The binder covers a surface of its target, a YbjN domain-containing protein from Micrococcales, that is built from β-strands and their neighbouring loops. Aromatic and aliphatic side chains lie there among polar and charged ones. All structures and binding effects described here are predicted by computation, and none has been measured at the bench.

Target sequence: MTQLLARELGAVQLTGDVPTPVTAARVAEWFARHQFSYFVDNDGDLGGLWRGRLFYFFLFGEHSEILQVRGQWHREVAIERLEEVLDVCNEWNADRIWPKAYARVRDNGMVHVVAEVATDLEHGVTDDQLNQLLFCGLSTGSMFFDSLDELYPDPAGVAP

Starting binder, a helical minibinder of 76 residues: MVEYLNPIDLVQTLKNMEPDDRKPFLEFLLNELKNDDSEIGKELVKIAKEFMKVKSEKEFEKLAKELLEYYFKKYQ

Co-folded model of the target and the binder:
Amino acid sequence: MTQLLARELGAVQLTGDVPTPVTAARVAEWFARHQFSYFVDNDGDLGGLWRGRLFYFFLFGEHSEILQVRGQWHREVAIERLEEVLDVCNEWNADRIWPKAYARVRDNGMVHVVAEVATDLEHGVTDDQLNQLLFCGLSTGSMFFDSLDELYPDPAGVAP
Amino acid sequence: MVEYLNPIDLVQTLKNMEPDDRKPFLEFLLNELKNDDSEIGKELVKIAKEFMKVKSEKEFEKLAKELLEYYFKKYQ
Repeated sequence: MTQLLARELGAVQLTGDVPTPVTAARVAEWFARHQFSYFVDNDGDLGGLWRGRLFYFFLFGEHSEILQVRGQWHREVAIERLEEVLDVCNEWNADRIWPKAYARVRDNGMVHVVAEVATDLEHGVTDDQLNQLLFCGLSTGSMFFDSLDELYPDPAGVAP
Repeated sequence: MVEYLNPIDLVQTLKNMEPDDRKPFLEFLLNELKNDDSEIGKELVKIAKEFMKVKSEKEFEKLAKELLEYYFKKYQ
């Protein structure tokens, strides 16, 4: 992460100083500039792995003006631990602006934990601002998931 | 990227994503690992290739269960 941030700061993007609408193409271009690989999901949204965790990059709103960086913690949590997980998410949200952490109960009874940063860019965004928002979503989401891994040691965490 | 991913995490990630997203993700992963000669990289490639052969959600769930049971036992 630190190395990727340093490379980003060294990029030359003279035409990026003017706010323009956020688009999937600009996000994909950001991936290319940082040599980040990505995939396109079934709905056309961009996704990838950062620090071993799945992140998606969504554009929402009537004019696709809302950028959401959403990470999903890899482990499912048993429903018996829902209250504990909600307390963790609530404590995080109370102490920090980003990411917004929350839990979802699936139809199979398992709990998924999600972290997101969503920004309304109705007035456009510069390349520097977009860079900051994308890294903010990835880094803060990763930090939250790191804290979850510490609280809930992976049973396979004894990996060689 | 490989330093942050282990077999259990990979299987769980696949379980947690939309079924239709798995193939694009697996193709992406195989491309990321194509020049990775590490033991963990080779193991992840094997897992990804097995999941690429899966034809149904029923087959997916069976393979995922078998791999999780194997790796949980291996890492006791």

Each variant is built on and compared with the baseline, the best design up to that point, which is initially the starting binder.

## Variant 1: Y4T+N6R

According to the structural model, Y4T+N6R leaves binding to the target essentially unaffected. In the binder's N-terminal loop, Tyr4 rests against target Arg51, whereas Thr4 hydrogen-bonds to the backbone of target Arg51 and Gly52, so one interaction may substitute for another. Binder position 6 has no lasting target contact as either residue, and binder Gln12 loses contact with target Arg75. Neither mutation is kept.

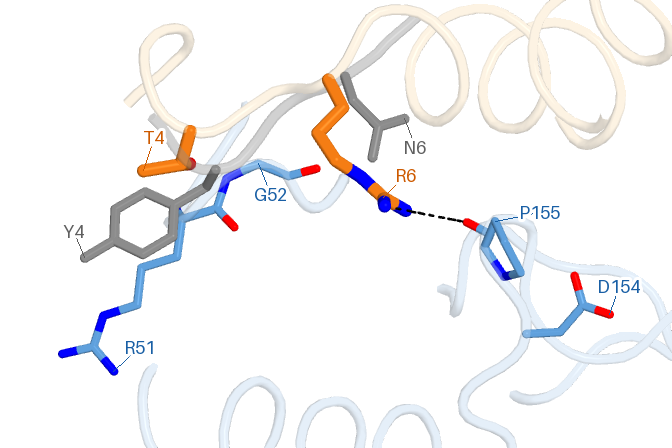
Y4T+N6R near target Arg51, Gly52, Asp154 and Pro155, with old side chains in gray, new ones in orange and target residues in blue. Only one of the repeated predictions is pictured each time, with dashes for its possible hydrogen bonds; a bond that most other predictions lack is treated as absent in the text.

## Variant 2: Y75F

Adding Y75F to the binder should make binding no different. Tyr75, in binder helix 4, only grazes target Pro155, and Phe75 is similarly marginal against target Ala156, which suggests that the hydroxyl contributes little. Binder Gln12 again parts from target Arg75. The baseline is unchanged.

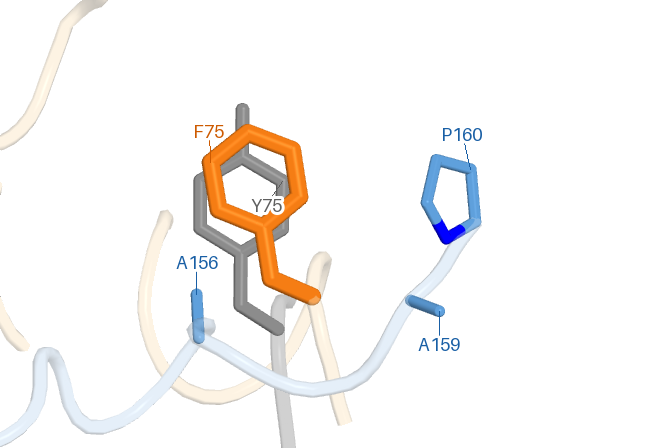
Y75F with target Ala156, Ala159 and Pro160.

## Variant 3: M1N

M1N is a probable improvement in modelled binding to the target. Binder Met1 lies against target Leu49, whereas Asn1 forms a backbone-to-backbone hydrogen bond with target Gly52, and binder Leu5 also settles against that glycine. Since the new bond uses main-chain atoms, the benefit may come from a better-seated loop more than from the asparagine amide itself. M1N joins the baseline.

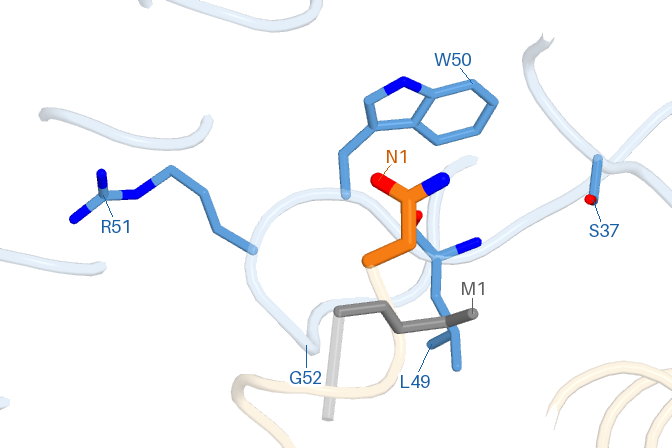
M1N with target Ser37, Leu49, Trp50, Arg51 and Gly52.

## Variant 4: E32T

With E32T, predicted binding goes down. Glu32, in binder helix 2, touches target Ser37 and hydrogen-bonds to it, while Thr32 has no stable contact with the target. Threonine can also form hydrogen bonds, but it is probably too short to span this gap. Glu32 is retained.

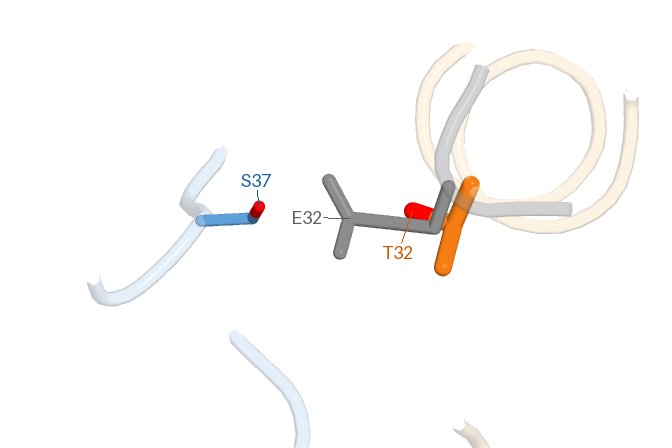
E32T with target Ser37.

## Variant 5: Y4A+F28E

The structural model indicates that Y4A+F28E greatly decreases binding. In the baseline, binder Tyr4 contacts target Arg51, and Phe28 in binder helix 2 covers target Ser37, Tyr38, Phe39 and Leu49. The variant cannot be placed reliably on the target, so its contacts are unknown. Putting a carboxylate on a largely hydrophobic patch is a plausible cause, although the two mutations are not separated here. Both are discarded.

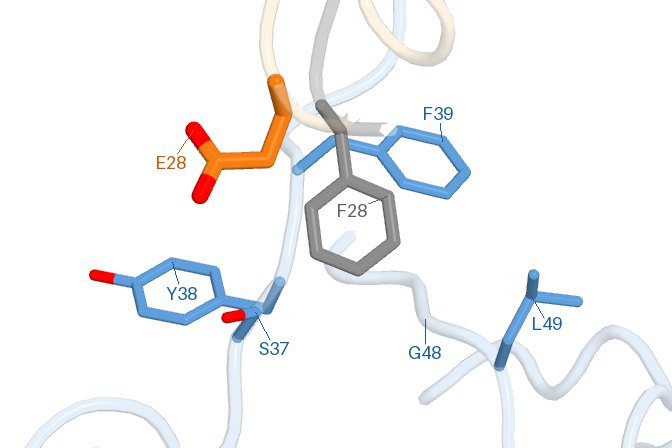
The site of F28E, with target Ser37, Tyr38, Phe39, Gly48 and Leu49.

## Variant 6: T13S+F72I

Introducing T13S+F72I is expected to make binding much weaker. Thr13, in binder helix 1, sits against target Leu54, whereas Ser13 merely brushes target Gly52. In binder helix 4, Ile72 keeps the contact of Phe72 with target Ala156 and adds target Val158. Binder Leu5 and Phe28 also separate from target Gly52 and Leu49, respectively. Removing the threonine methyl group may loosen the surrounding packing, but the pair does not establish which mutation is responsible. Neither is kept.

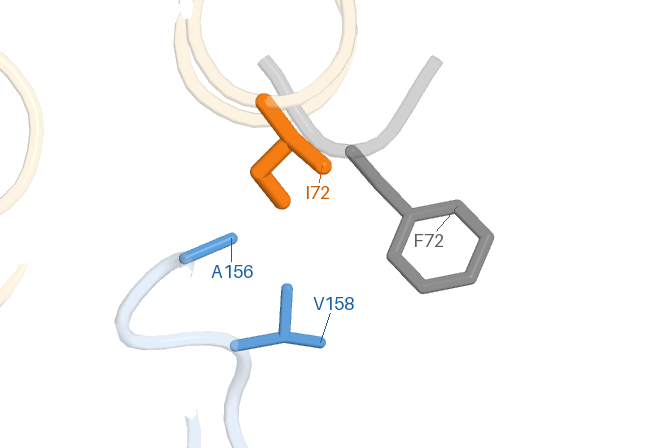
F72I with target Ala156 and Val158.

## Variant 7: F25V

F25V is a probable impairment to computed binding. Phe25, in binder helix 2, spans target Phe39 and Leu49, but Val25 reaches only Phe39. Binder Phe28 also loses target Leu49, and binder Asp21 loses its packing against target Asp41 and its hydrogen bond to target Tyr56.

New contacts from binder Asn1, Pro24 and Leu29, to target Ser37, Asp41 and Leu49 respectively, apparently do not compensate. The interface seems to shift around a space that valine cannot fill. Phe25 stays.

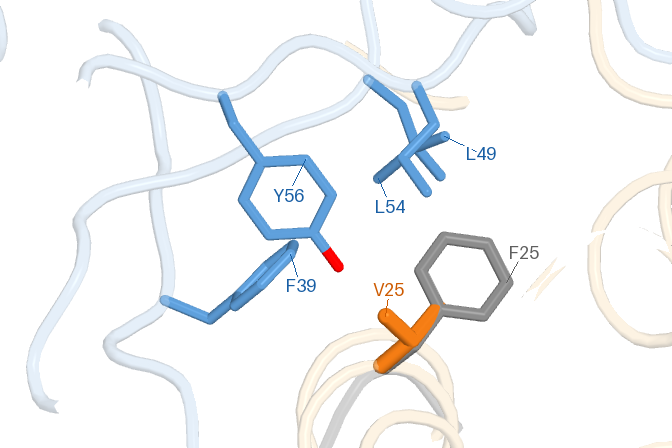
F25V with target Phe39, Leu49, Leu54 and Tyr56.

## Variant 8: D20Y+F28Q

For D20Y+F28Q, predicted binding falls sharply. Both positions are in binder helix 2, where Asp20 meets target Asn42 through packing and a backbone hydrogen bond, and Phe28 covers the patch around target Phe39. No dependable bound arrangement emerges for the variant. As in Y4A+F28E, a polar residue replaces binder Phe28, which suggests that the ring matters, though D20Y may also contribute. The baseline stands.

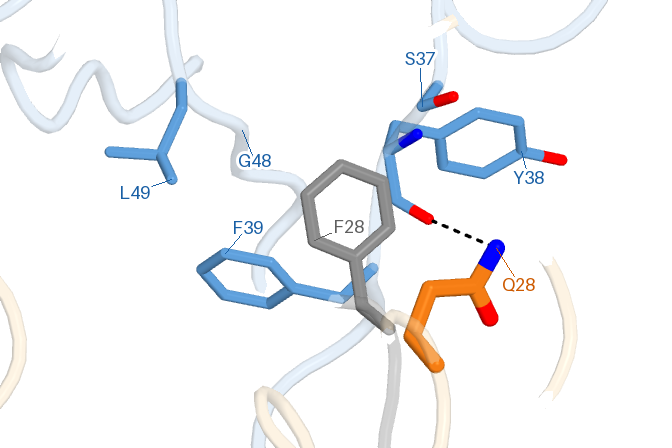
The site of F28Q, with target Ser37, Tyr38, Phe39, Gly48 and Leu49.

## Variant 9: F72V

In the structural model, F72V leaves binding about the same. Binder Phe72 contacts target Ala156, whereas Val72 makes no persistent contact, and binder Pro24 gains one with target Asp41. This tolerance points toward T13S as the likelier source of the loss with T13S+F72I, although valine is an imperfect stand-in for isoleucine. F72V is not carried forward.

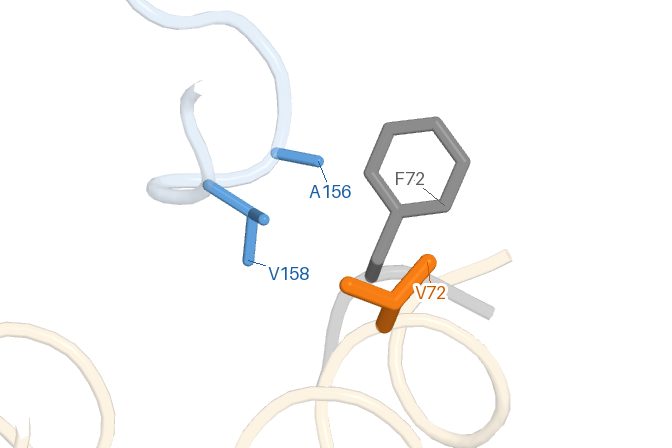
F72V with target Ala156 and Val158.

## Variant 10: N16I+F28W

Adding N16I+F28W to the binder is predicted to make binding much tighter. Asn16, in binder helix 1, hydrogen-bonds to target His112 and to the backbone of target Trp73 and His74. Ile16 gives up those bonds, keeps a backbone hydrogen bond to target Gln72, and extends its packing from target His112 to Gln72 and His74. Binder Trp28 covers the same patch as Phe28 and adds hydrogen bonds to target Ser37 and the backbone of target Tyr38.

Elsewhere, binder Leu5 moves from target Gly52 to Leu49, binder Asp9 loses its hydrogen bond to target His74, and binder Gln12 leaves target Arg75. Isoleucine plausibly buries more nonpolar surface, while tryptophan combines a broad ring with a hydrogen-bond donor. Their separate shares are unknown, and both enter the baseline.

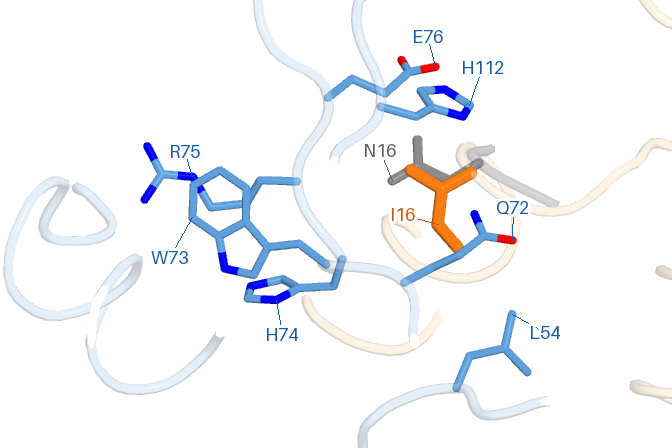
N16I with target Leu54, Gln72, Trp73, His74, Arg75, Glu76 and His112.

## Variant 11: V2F+F72R

V2F+F72R is probably neutral for modelled binding. In the binder's N-terminal loop, Phe2 packs against target Leu49, which Val2 only skims. Binder Arg72 replaces the contact with target Ala156 by a salt bridge to target Asp154. Binder Asn1 also gains hydrogen bonds to the target backbone at Ser37 and Leu49, and binder Trp28 reaches target Gly48. These added contacts do not explain the flat result, and the pair is not adopted.

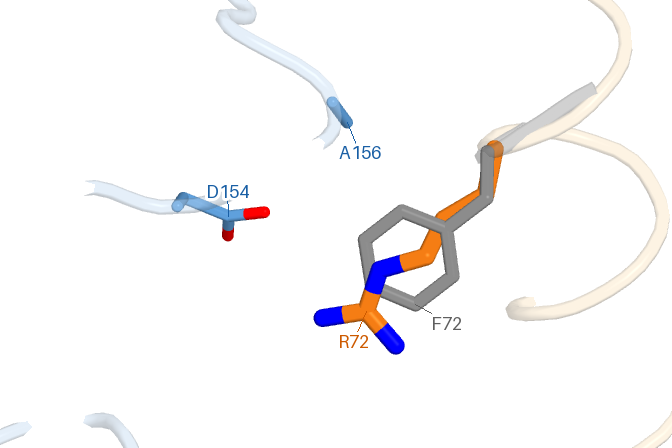
F72R with target Asp154 and Ala156.

## Variant 12: Q12N

With Q12N, computed binding holds steady. Gln12, in binder helix 1, both touches and hydrogen-bonds to target His74, and the shorter Asn12 keeps only the packing. The bond may be worth little because water can satisfy the same groups. Gln12 remains in the baseline.

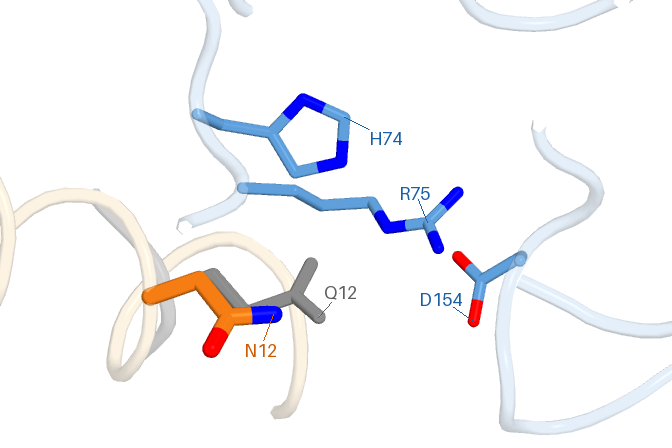
Q12N with target His74, Arg75 and Asp154.

## Variant 13: Y4G+I47V

According to the model, Y4G+I47V has no appreciable effect on binding. Binder Gly4 loses the tyrosine's contact with target Arg51, while position 47, in binder helix 3, does not engage the target as either residue. Binder Asn1 gains a hydrogen bond to the backbone of target Ser37. The tyrosine ring appears dispensable, but neither mutation is kept.

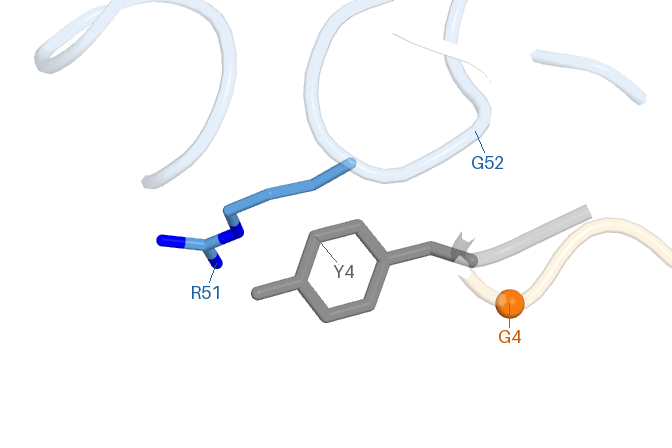
Y4G with target Arg51 and Gly52.

## Variant 14: D9E

Introducing D9E is expected to make little difference to binding. Asp9, in binder helix 1, makes only glancing contact with target His74, and Glu9 does the same. Lengthening the side chain while keeping its charge produces no new interaction, and the baseline is unchanged.

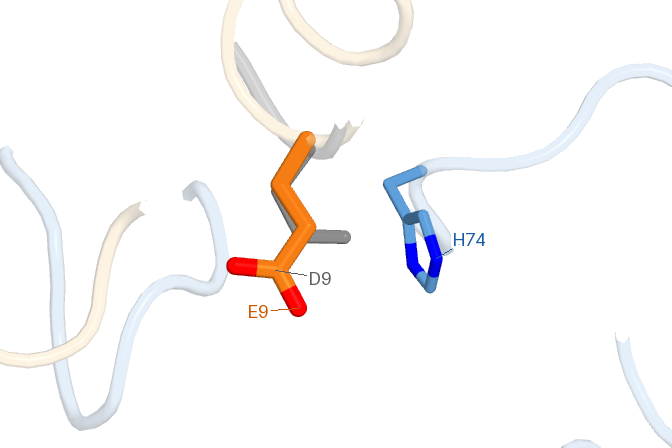
D9E with target His74.

## Variant 15: I8M+M17E

I8M+M17E is a likely setback for predicted binding. In binder helix 1, Ile8 has no regular target contact, and Met8 just reaches target Pro155 and Ala156. In the following binder loop, Met17 lies against target Leu54. Glu17 keeps that contact and also touches and hydrogen-bonds to target Tyr56, while binder Asp21 loses its own bond to that tyrosine and binder Phe25 gains contact with target Leu54.

The hydrogen bond thus changes hands, and a charge ends up beside a leucine, where shedding water may be costly. M17E is not tested alone, so this remains an inference. Both mutations are dropped.

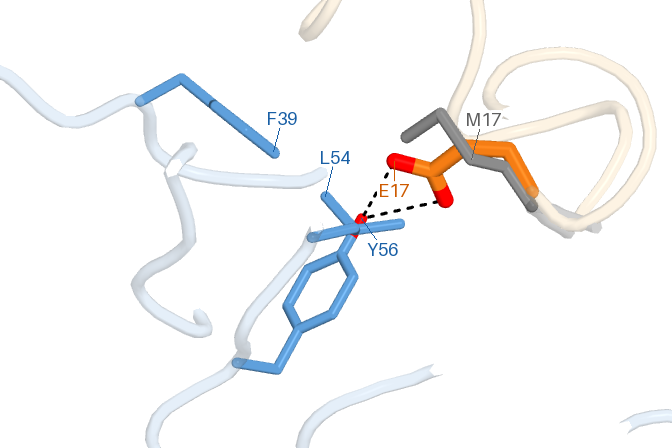
M17E with target Phe39, Leu54 and Tyr56.

## Variant 16: Y4E

For Y4E, modelled binding stays about level. Binder Tyr4 rests on target Arg51, whereas Glu4 hardly meets it. The opposite charges form no salt bridge in the model, perhaps because both remain well solvated. Tyr4 is retained.

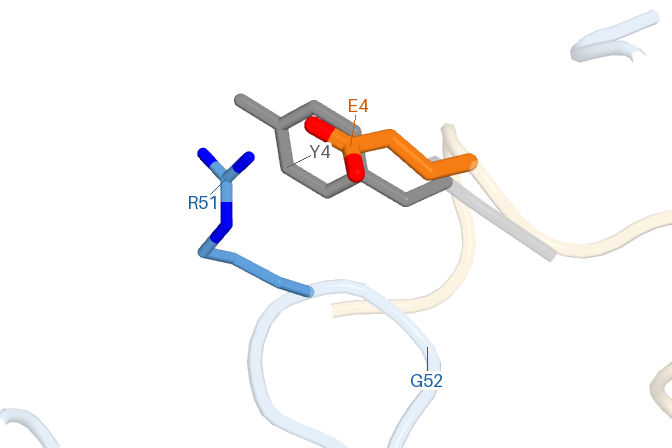
Y4E with target Arg51 and Gly52.

## Variant 17: Y4D

The structural model suggests that Y4D leaves binding unaffected. Binder Asp4 packs against target Arg51, as the tyrosine does. Together with the threonine, glycine and glutamate variants, this implies that keeping or losing that contact matters little. The baseline stands.

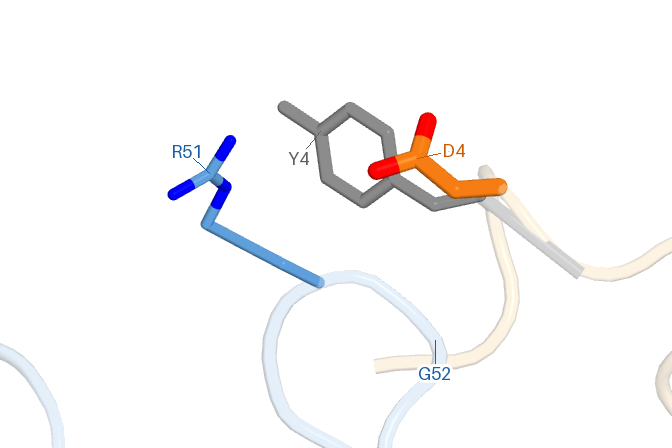
Y4D with target Arg51 and Gly52.

## Variant 18: D9L

Adding D9L to the binder should, by prediction, make binding tighter. Where binder Asp9 scarcely reaches target His74, Leu9 nestles against target Gly52, His74 and Pro160. Binder Asn1 also gains a hydrogen bond to the backbone of target Ser37. Because the longer glutamate brings no benefit, nonpolar character probably matters more here than reach alone. D9L joins the baseline.

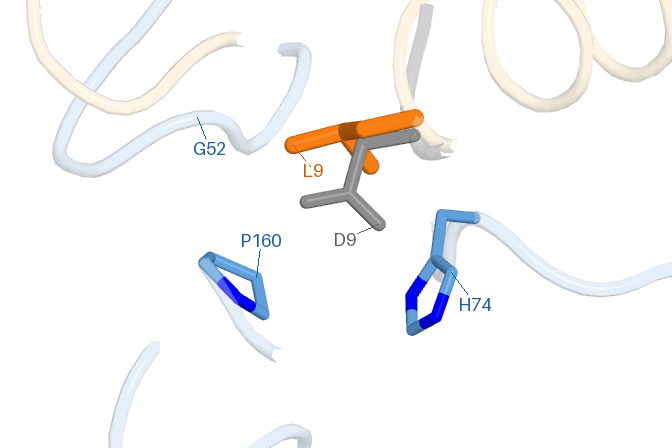
D9L with target Gly52, His74 and Pro160.

## Variant 19: L5A+L9E

With L5A+L9E, predicted binding goes down. Binder Leu5 contacts target Leu49 and binder Leu9 contacts target Gly52, His74 and Pro160, but neither Ala5 nor Glu9 stays in touch with the target. Binder Asn1 loses its main-chain bond with target Leu49, and binder Tyr4 and Ile16 separate from target Arg51 and Leu54, respectively, although binder Gln12 gains a hydrogen bond to target His74.

The earlier results at binder position 9 suggest that L9E could account for the decline, leaving the cost of L5A uncertain. Neither is kept.

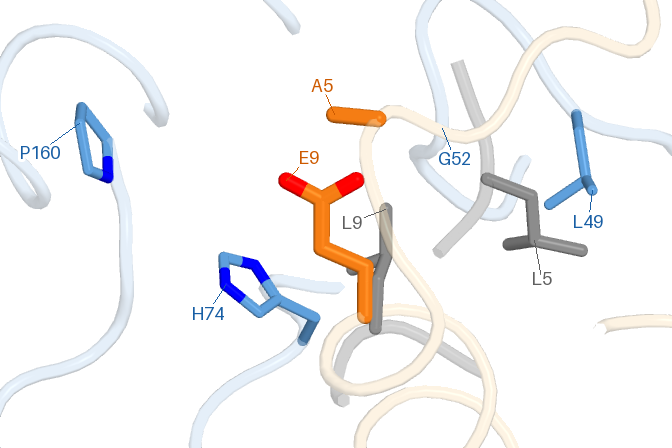
L5A+L9E with target Leu49, Gly52, His74 and Pro160.

## The best design and the target's preferences

The best design in the series carries M1N+D9L+N16I+F28W. Its predicted binding is far better than that of the starting binder, and its interface is modelled with confidence.

Final binder sequence: NVEYLNPILLVQTLKIMEPDDRKPFLEWLLNELKNDDSEIGKELVKIAKEFMKVKSEKEFEKLAKELLEYYFKKYQ

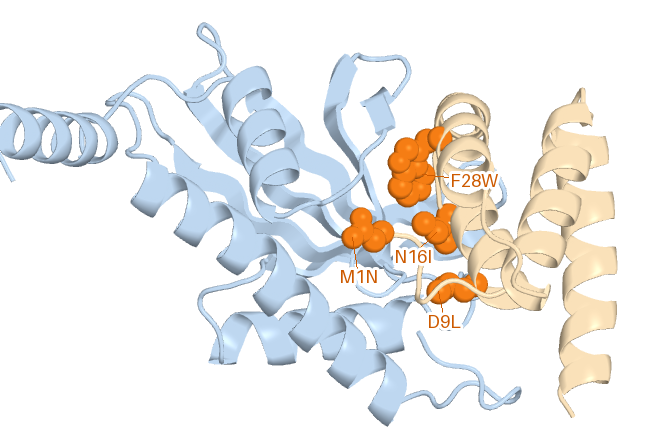
The whole final complex, with the target in pale blue, the binder in pale orange and the side chains that differ from the start as orange spheres.

The predictions favor a binder that lays large hydrophobic side chains over target Phe39, Leu49 and Leu54, with hydrogen bonds around them. On binder helix 2, this means phenylalanine in preference to valine at position 25 and an aromatic ring at 28, where tryptophan also bonds to target Ser37 and Tyr38. Binder position 32 appears to need a polar side chain long enough to reach target Ser37, as glutamate is.

On binder helix 1, the predictions favor leucine at 9 and isoleucine at 16, both against target His74, with the caveat that Ile16 is assessed only together with Trp28. Binder Thr13 and Met17 are worth preserving against target Leu54, again on evidence from paired mutations, and asparagine is preferred to methionine at binder position 1. The final model also has salt bridges from binder Lys15 to target Glu76 and from binder Glu18 to target Arg104 and Arg106, whose value is untested.

Binder positions 4, 12, 72 and 75 each accept substitutions with little predicted effect, so an extra peripheral contact need not help. The changes to avoid, on these predictions, are those that shrink the side chains at binder positions 13, 25 and 32, put a carboxylate at 9 or 17, or replace the ring at 28 with a polar side chain.